# A minibinder against a probable chorismate pyruvate-lyase

The target was a probable chorismate pyruvate-lyase from Aliivibrio fischeri: MSDINSWCASVLKRVQWQEADTFECSNDLQRYWLLGLDSLSRRLEQHCNVLSVSVLDNTHVNPDKLTVEEEALLSGEVCLRRKVILKGDQQSWVYGRTLIPLSSLQDQPHDLTRQGHTPLGITVFSAQSAHRDKLQVGTIMTERGELFARRSRLWMNNKPMLVAELFLPEAPIYSKEVES

The starting minibinder had 66 residues: DFRDYLKRKFNLTDDEADRAIAAALEYYRRHGSLDPAAFRAYFRRQGYSDDLITELLAYVIILMYI

Predicted complex (target, then binder):
Amino acid sequence: MSDINSWCASVLKRVQWQEADTFECSNDLQRYWLLGLDSLSRRLEQHCNVLSVSVLDNTHVNPDKLTVEEEALLSGEVCLRRKVILKGDQQSWVYGRTLIPLSSLQDQPHDLTRQGHTPLGITVFSAQSAHRDKLQVGTIMTERGELFARRSRLWMNNKPMLVAELFLPEAPIYSKEVES
Amino acid sequence: DFRDYLKRKFNLTDDEADRAIAAALEYYRRHGSLDPAAFRAYFRRQGYSDDLITELLAYVIILMYI
């Protein structure tokens, strides 16, 4: 496969998704990389000198083109679908695909208007900004070996978005020296 | 890489792409959370097109939350 975007997209479609709380990790490295609820990007930064983002694709997607599972988790509006490779020290580590509803990118803070008569939106600075739920994990056999993937819903300012990540063969989750 | 992506998509010079990315990163470092409306208003005042602002916003979302 000569195009990493097409290869990763095909692989991600074949993942058999499992709820995170039923997934049995084989070791602590898998638990660390697959089950963390914090930012994967910030976590990857801790394991390299330079984390960079390569943007592969950027497309508007109508809600009727989403899967049933995606529709159930989002708000029924047009999304920006962005596909990236996160690279640690120039090694391709994670293929990321996000679905960001366009209202999450708009210039009118609708949530502030709804909160305008309540101080909660002002007093919960970082805790209300983002959190993760609906974490699912899976594996898929490829010609490069068995790869792990995860997907989840992120909430930013009380608006949902979906993220799926495919851990590419050079990613730290596959390190052979970590059995200690 | 994101720099080359912006240059191609928006026909930017090296300097223009570097300034846009640096500004987005400075915004990211200055703020503990992201308000998309405030982000867009800030960059619109700097003269950035709405399409370019959307690309920068999505980039910051990846760095901050993904």
């Amino acid at each position: 496969m000569s195009d990493i975007n097409s290869w990763c997209a095909s692989v991600l479609k074949r993942v058999q998704w499992q709820e995170a709380d039923t997934f049995e990790c084989s070791n602590d490295l898998q638990r660390y990389w697959l089950l963390g609820l914090d930012s994967l990007s910030r976590r990857l930064e801790q394991h390299c000198n330079v984390l960079s983002v390569s943007v592969l694709d950027n497309t508007h997607v109508n809600p009727d083109k989403l899967t049933v599972e995606e529709e159930a988790l989002l708000s029924g509006e047009v999304c920006l679908r962005r596909k990236v490779i996160l690279k640690g020290d120039q090694q391709s580590w994670v293929y990321g695909r996000t679905l960001i509803p366009l209202s999450s990118l708009q210039d009118q803070p609708h949530d502030l208007t709804r909160q305008g008569h309540t101080p909660l939106g002002i007093t919960v600075f970082s805790a209300q900004s983002a959190h993760r739920d609906k974490l699912q994990v899976g594996t898929i056999m490829t010609e490069r070996g068995e790869l792990f993937a995860r997907r989840s819903r992120l909430w930013m300012n009380n608006k949902p978005m979906l993220v799926a990540e495919l851990f590419l063969p050079e990613a730290p989750i596959y390190s052979k020296e970590v059995e200690s | 890489d994101f720099r080359d992506y912006l240059k191609r998509k928006f026909n930017l010079t090296d300097d223009e792409a570097d300034r846009a990315i640096a500004a987005a990163l400075e915004y990211y470092r200055r703020h503990g959370s992201l308000d998309p409306a405030a982000f867009r208003a800030y960059f619109r005042r700097q003269g950035y097109s709405d399409d370019l602002i959307t690309e920068l916003l999505a980039y910051v979302i990846i760095l901050m939350y993904i």

The site was a largely hydrophobic stretch of target strands, including Val53, Val84, Met156 and Val163, together with helical Leu105 and the charged side chains of Arg42 and Arg82. The binder laid its fourth helix and C-terminus along it, with support from its other helices.

All structures and binding effects described here were computed, not measured. Each design added a mutation to the current lead, initially the starting sequence, and only improvements were carried forward.

## Helix 3, its preceding loop and helix 4

As for Ala37Gln, the binder was predicted to bind about as well as before. In helix 3, alanine had rested against target Asp107 and Gln108, whereas glutamine reached target Leu112. One contact patch seemed as good as the other, and the lead stayed as it was.

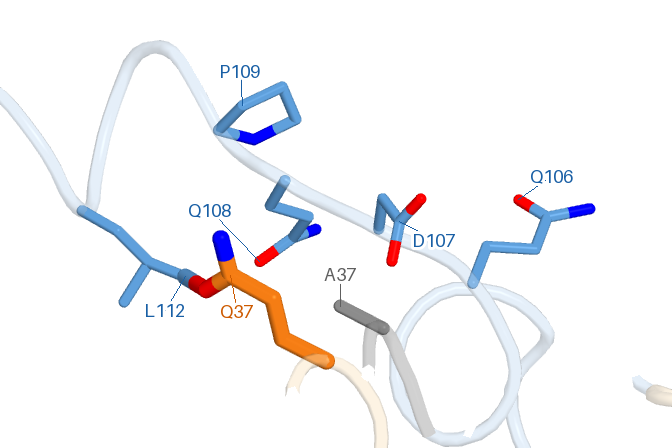
Ala37Gln beside target Asp107, Gln108 and Leu112, with the old side chain gray, the new one orange and target residues blue. Dashes in these pictures mark polar contacts in a single prediction; a bond that most other predictions lack is treated as absent in the text.

With Leu63Glu, predicted binding deteriorated relative to the current lead. This helix 4 leucine had only grazed target Ser39, Ser41, Arg42 and Val53, yet the mutant could not be placed reliably. Partly burying a carboxylate may have been costly despite the nearby arginine, but there was no dependable structure to check that against.

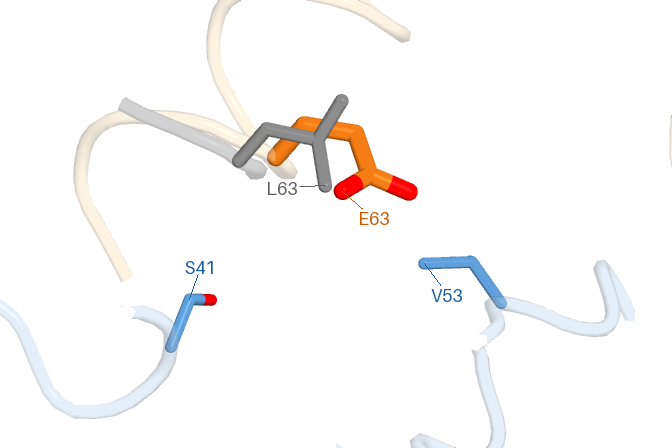
Leu63Glu with target Ser41 and Val53.

The Pro36Asn variant showed essentially unchanged binding in the model. Proline had packed against target Met156 from helix 3; asparagine instead hydrogen-bonded to the backbone of target Ser104 and Gln106. The polar contacts plausibly made up for the lost packing.

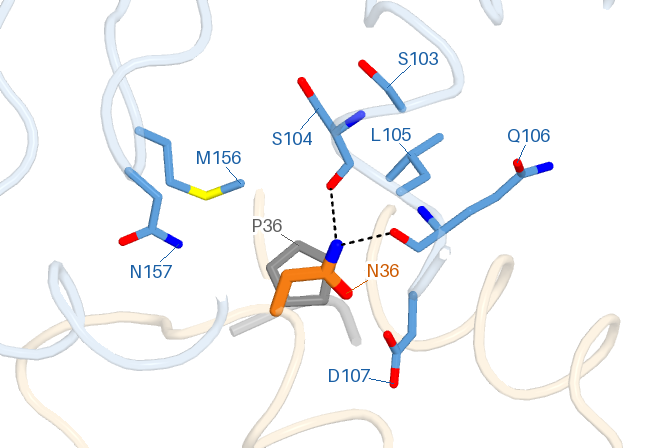
Pro36Asn with target Ser104, Gln106 and Met156.

Built from the current lead, Tyr59Trp was predicted to be neither stronger nor weaker. Both rings lay against target Val53 from helix 4, and the larger indole found no additional partner.

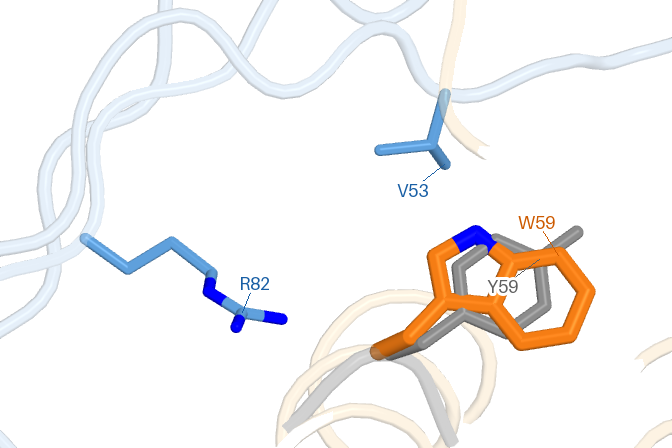
Tyr59Trp with target Val53 and Arg82.

As for Asp35Ser, the binder ended up with worse predicted binding. The loop aspartate had only brushed target Asn157, and serine settled against target Val124. Farther away, binder Glu55 lost hydrogen bonds to target Asn58 and Arg82, and binder Ile62 came off target Val84. The cost may therefore have lain in the seating of helix 4.

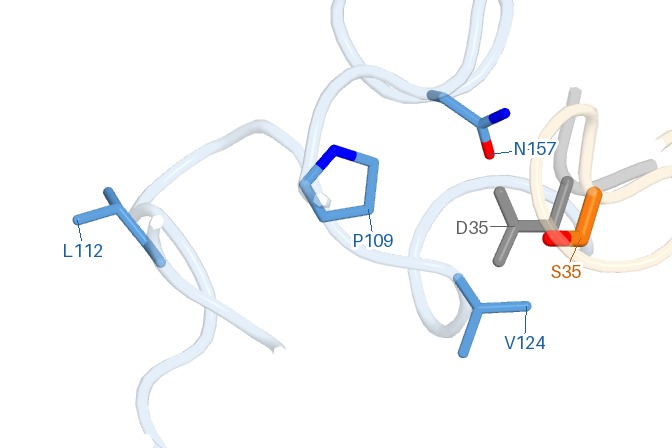
Asp35Ser with target Val124 and Asn157.

With Tyr59Leu, computed binding stayed about level with the current lead. Leucine covered target Val53 as tyrosine and tryptophan had, suggesting that this contact needed no aromatic ring.

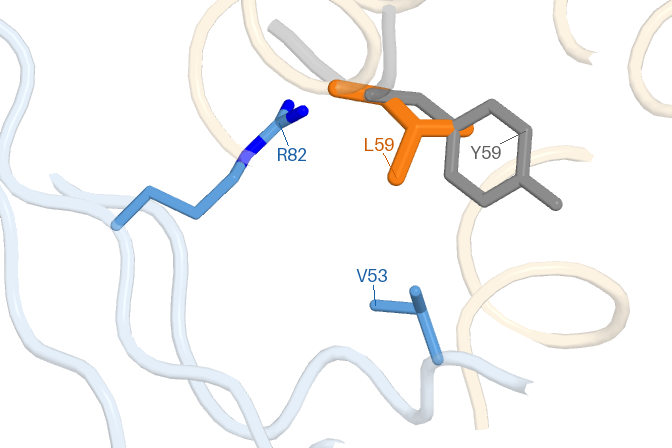
Tyr59Leu with target Val53 and Arg82.

The Leu34Asn variant showed little change in predicted binding. This loop position kept its backbone hydrogen bond to target Asn157 but left target Met156, instead touching target Ile122 and Ser126 and hydrogen-bonding to the former's backbone. Binder Asp35 also gained a salt bridge to target Arg114, though losses elsewhere may have offset it.

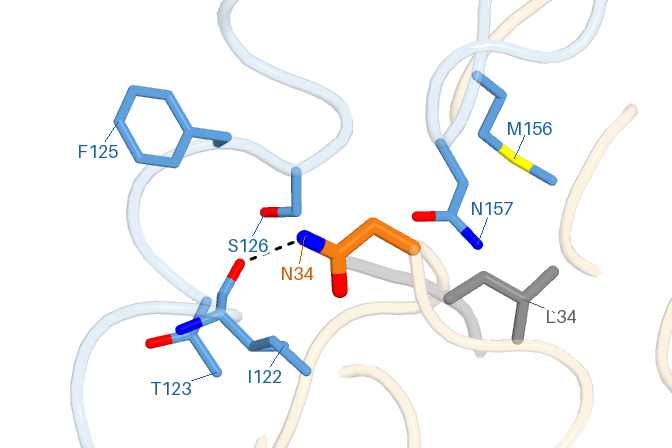
Leu34Asn with target Ile122, Ser126, Met156 and Asn157.

Made from the current lead, Thr54Glu was modelled as neither the stronger nor the weaker binder. Threonine had leaned on target Leu105 from helix 4, while glutamate found no lasting partner. The threonine contact apparently contributed little.

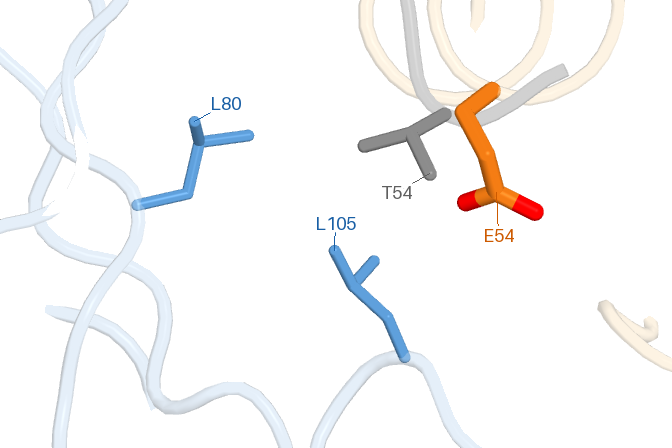
Thr54Glu with target Leu80 and Leu105.

As for Pro36Asp, the binder was expected to bind worse. Proline had sat against target Met156, and with aspartate no trustworthy arrangement of the complex emerged. Since the similarly sized asparagine had been tolerated, the negative charge was a likelier cause than the loss of the ring.

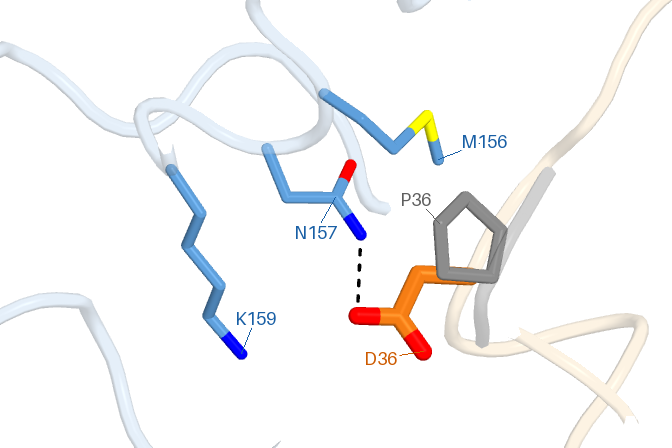
Pro36Asp with target Met156, Asn157 and Lys159, the old binder superposed on the new pose.

## The chain termini and helix 1

With Asp1His, predicted binding remained about that of the current lead. The N-terminal aspartate had skimmed target Val53 and Ser54, and histidine made equally slight contact with target Val55, so there was probably little to gain or lose.

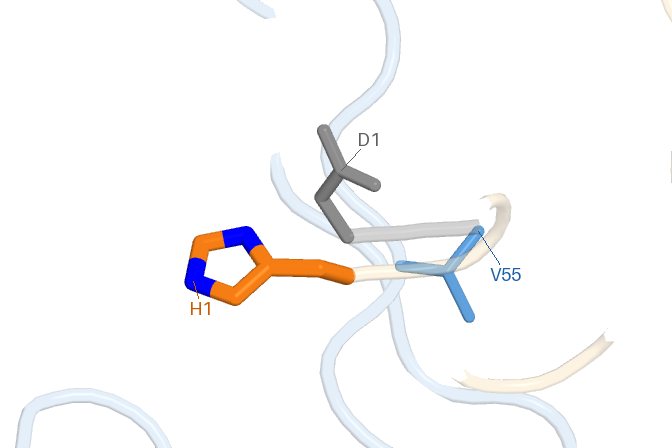
Asp1His with target Val55, the old binder superposed on the new pose.

The Ile66Met variant showed better predicted binding and became the current lead. The C-terminal residue kept its backbone hydrogen bonds to target Leu40 and Arg132. Isoleucine had packed against target Thr98 and Val163; methionine gave up the threonine, kept the valine and reached target Leu86, Gly96 and Glu165. With the backbone held, a longer, unbranched side chain probably fitted farther into this pocket among the strands than a beta-branched one could.

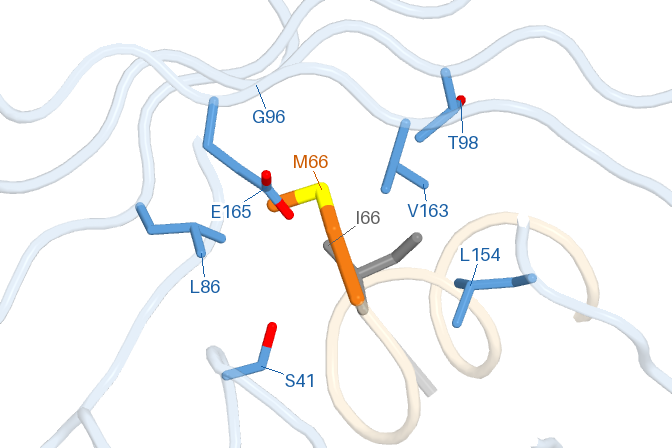
Ile66Met with target Leu86, Gly96, Thr98, Val163 and Glu165.

Built on that new lead, Phe2Ile was predicted to be neither stronger nor weaker. This helix 1 position lost its packing against target Val55 but retained the main-chain hydrogen bond with target Val53, which may have mattered more than the ring.

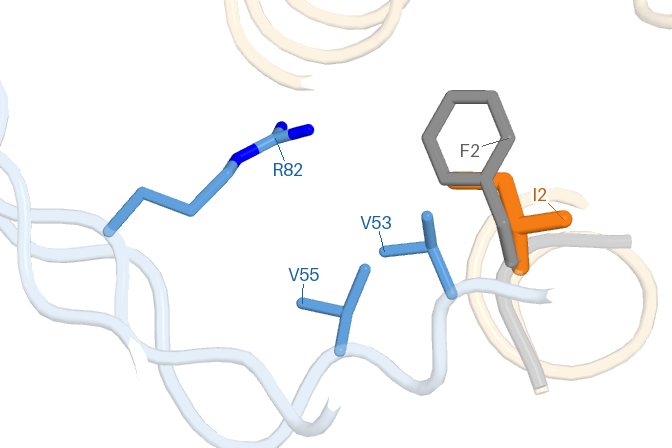
Phe2Ile with target Val53, Val55 and Arg82.

As for Tyr5Val, the modelled binder bound about as well as before. In the current lead, the tyrosine lay against target Val55 and hydrogen-bonded to target Asn58; valine scarcely reached either. Again, a helix 1 aromatic looked individually dispensable.

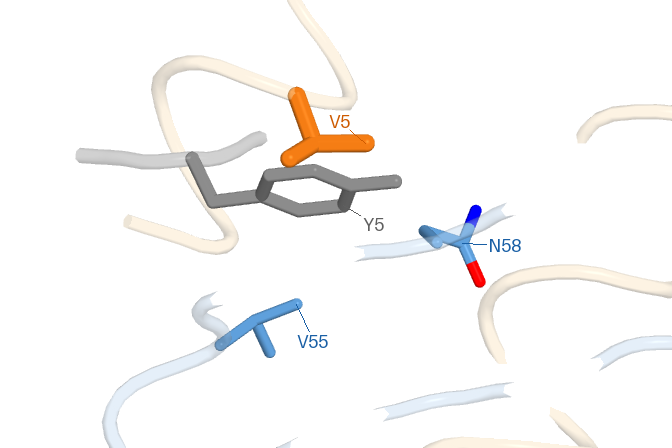
Tyr5Val with target Val55 and Asn58.

## Along helix 4

With Met64Leu, computed binding held steady against the current lead. Both residues engaged target Ser39 through a backbone hydrogen bond, so exchanging one hydrophobic side chain for another changed little locally.

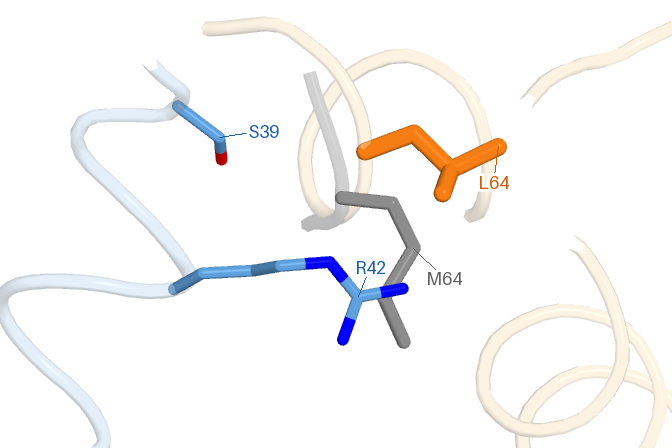
Met64Leu with target Ser39 and Arg42.

The Thr54Phe variant showed about the same predicted binding. Phenylalanine kept threonine's contact with target Leu105 and added target Leu80 and Leu102, but binder Arg40 and Arg44 lost their hold on target Asp107. These changes may have cancelled, although the tolerance of glutamate also suggested an undemanding position.

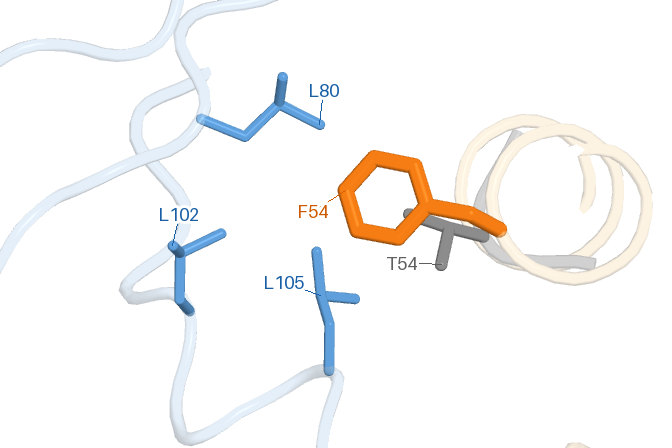
Thr54Phe with target Leu80, Leu102 and Leu105.

Made from the current lead, Ala58Asp was predicted to be the weaker binder. Alanine had sat just within reach of target Leu80, Arg82, Ile100 and Leu105. Aspartate formed a salt bridge with that arginine, but the binder shifted, bringing the new residue against target Pro119 and Leu120 and taking helix 1 off target Val55. The mostly hydrophobic recess probably could not accommodate a carboxylate in the original orientation.

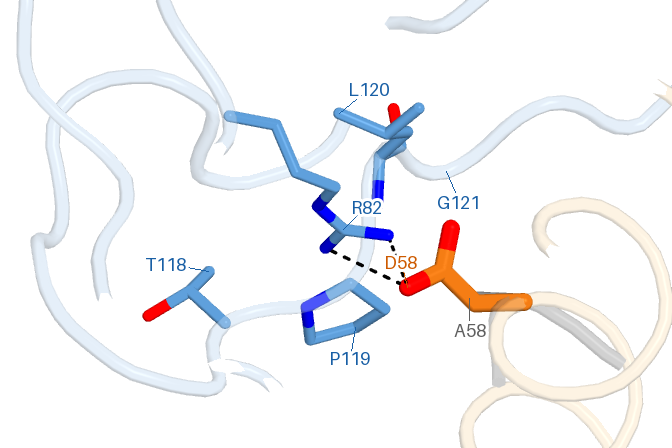
Ala58Asp with target Arg82, Pro119 and Leu120, the old binder superposed on the new pose.

As for Met64Glu, the binder ended up with far better predicted binding, and the mutation joined Ile66Met in the current lead. Where methionine had offered only a backbone hydrogen bond to target Ser39, glutamate formed a salt bridge with target Arg42. The backbone of binder Leu63 took over the bond to the serine. Leucine at position 64 had made no difference, so the charge pairing was the likely source of the gain.

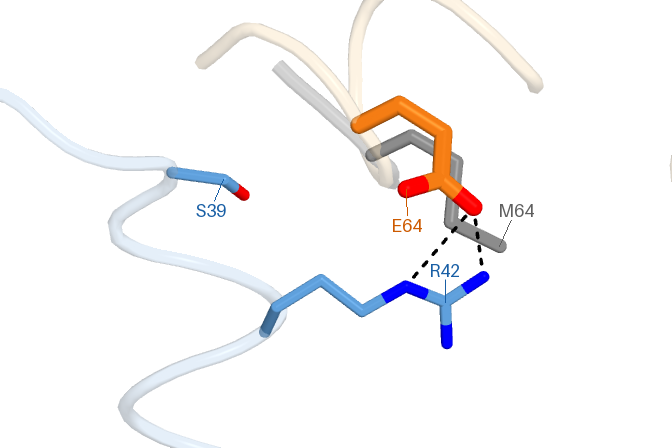
Met64Glu with target Ser39 and Arg42.

With Ala58Met, predicted binding improved slightly over the current lead, and the mutation was kept. Alanine had by then been resting against target Arg82; methionine kept that contact and extended to target Leu80, Ile100 and Leu105. A flexible nonpolar chain appeared to suit the recess where aspartate had not. Binder Glu55 lost its hydrogen bond to target Asn58, which may have limited the benefit.

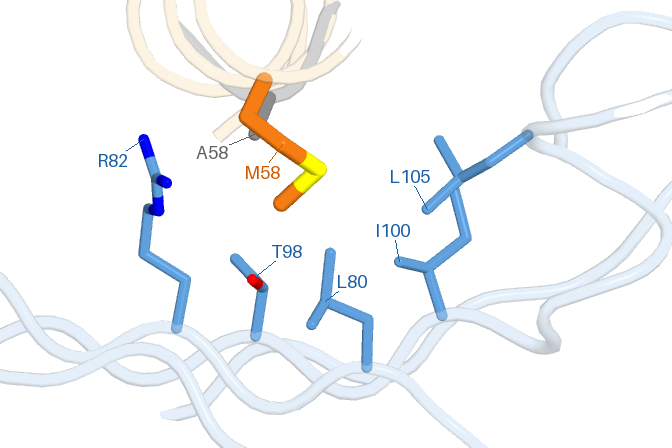
Ala58Met with target Leu80, Arg82, Ile100 and Leu105.

## The whole interface

The best design combined Ala58Met, Met64Glu and Ile66Met, and was predicted to bind far better than the starting one.

Its sequence was: DFRDYLKRKFNLTDDEADRAIAAALEYYRRHGSLDPAAFRAYFRRQGYSDDLITELLMYVIILEYM

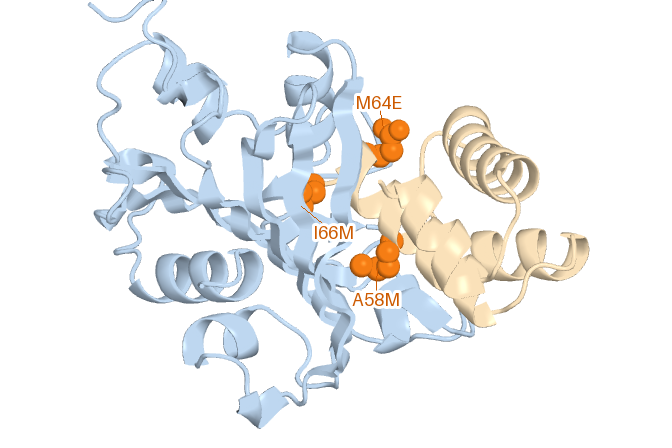
The final complex, with the target pale blue, the binder pale orange and the Ala58Met, Met64Glu and Ile66Met side chains as orange spheres.

The predictions favored an interface carried by helix 4 and the C-terminus. The strongest preference was for glutamate at binder position 64, opposite target Arg42. A long, flexible hydrophobic side chain helped at position 66, against target Leu86 and Val163, and more modestly at 58, among target Leu80, Ile100 and Leu105. Binder Ile61, Ile62 and Tyr65 supplied further packing, and binder Glu55 paired with target Arg82, although none of these was mutated.

Binder positions 1, 2, 5, 34, 37, 54 and 59 accepted the substitutions tried without benefit. The predictions favored keeping aspartate over serine at 35 and avoiding acidic side chains at 36, 58 and 63, even where a target arginine lay close. Those positions were better served by uncharged residues: proline or asparagine at 36, methionine at 58 and leucine at 63.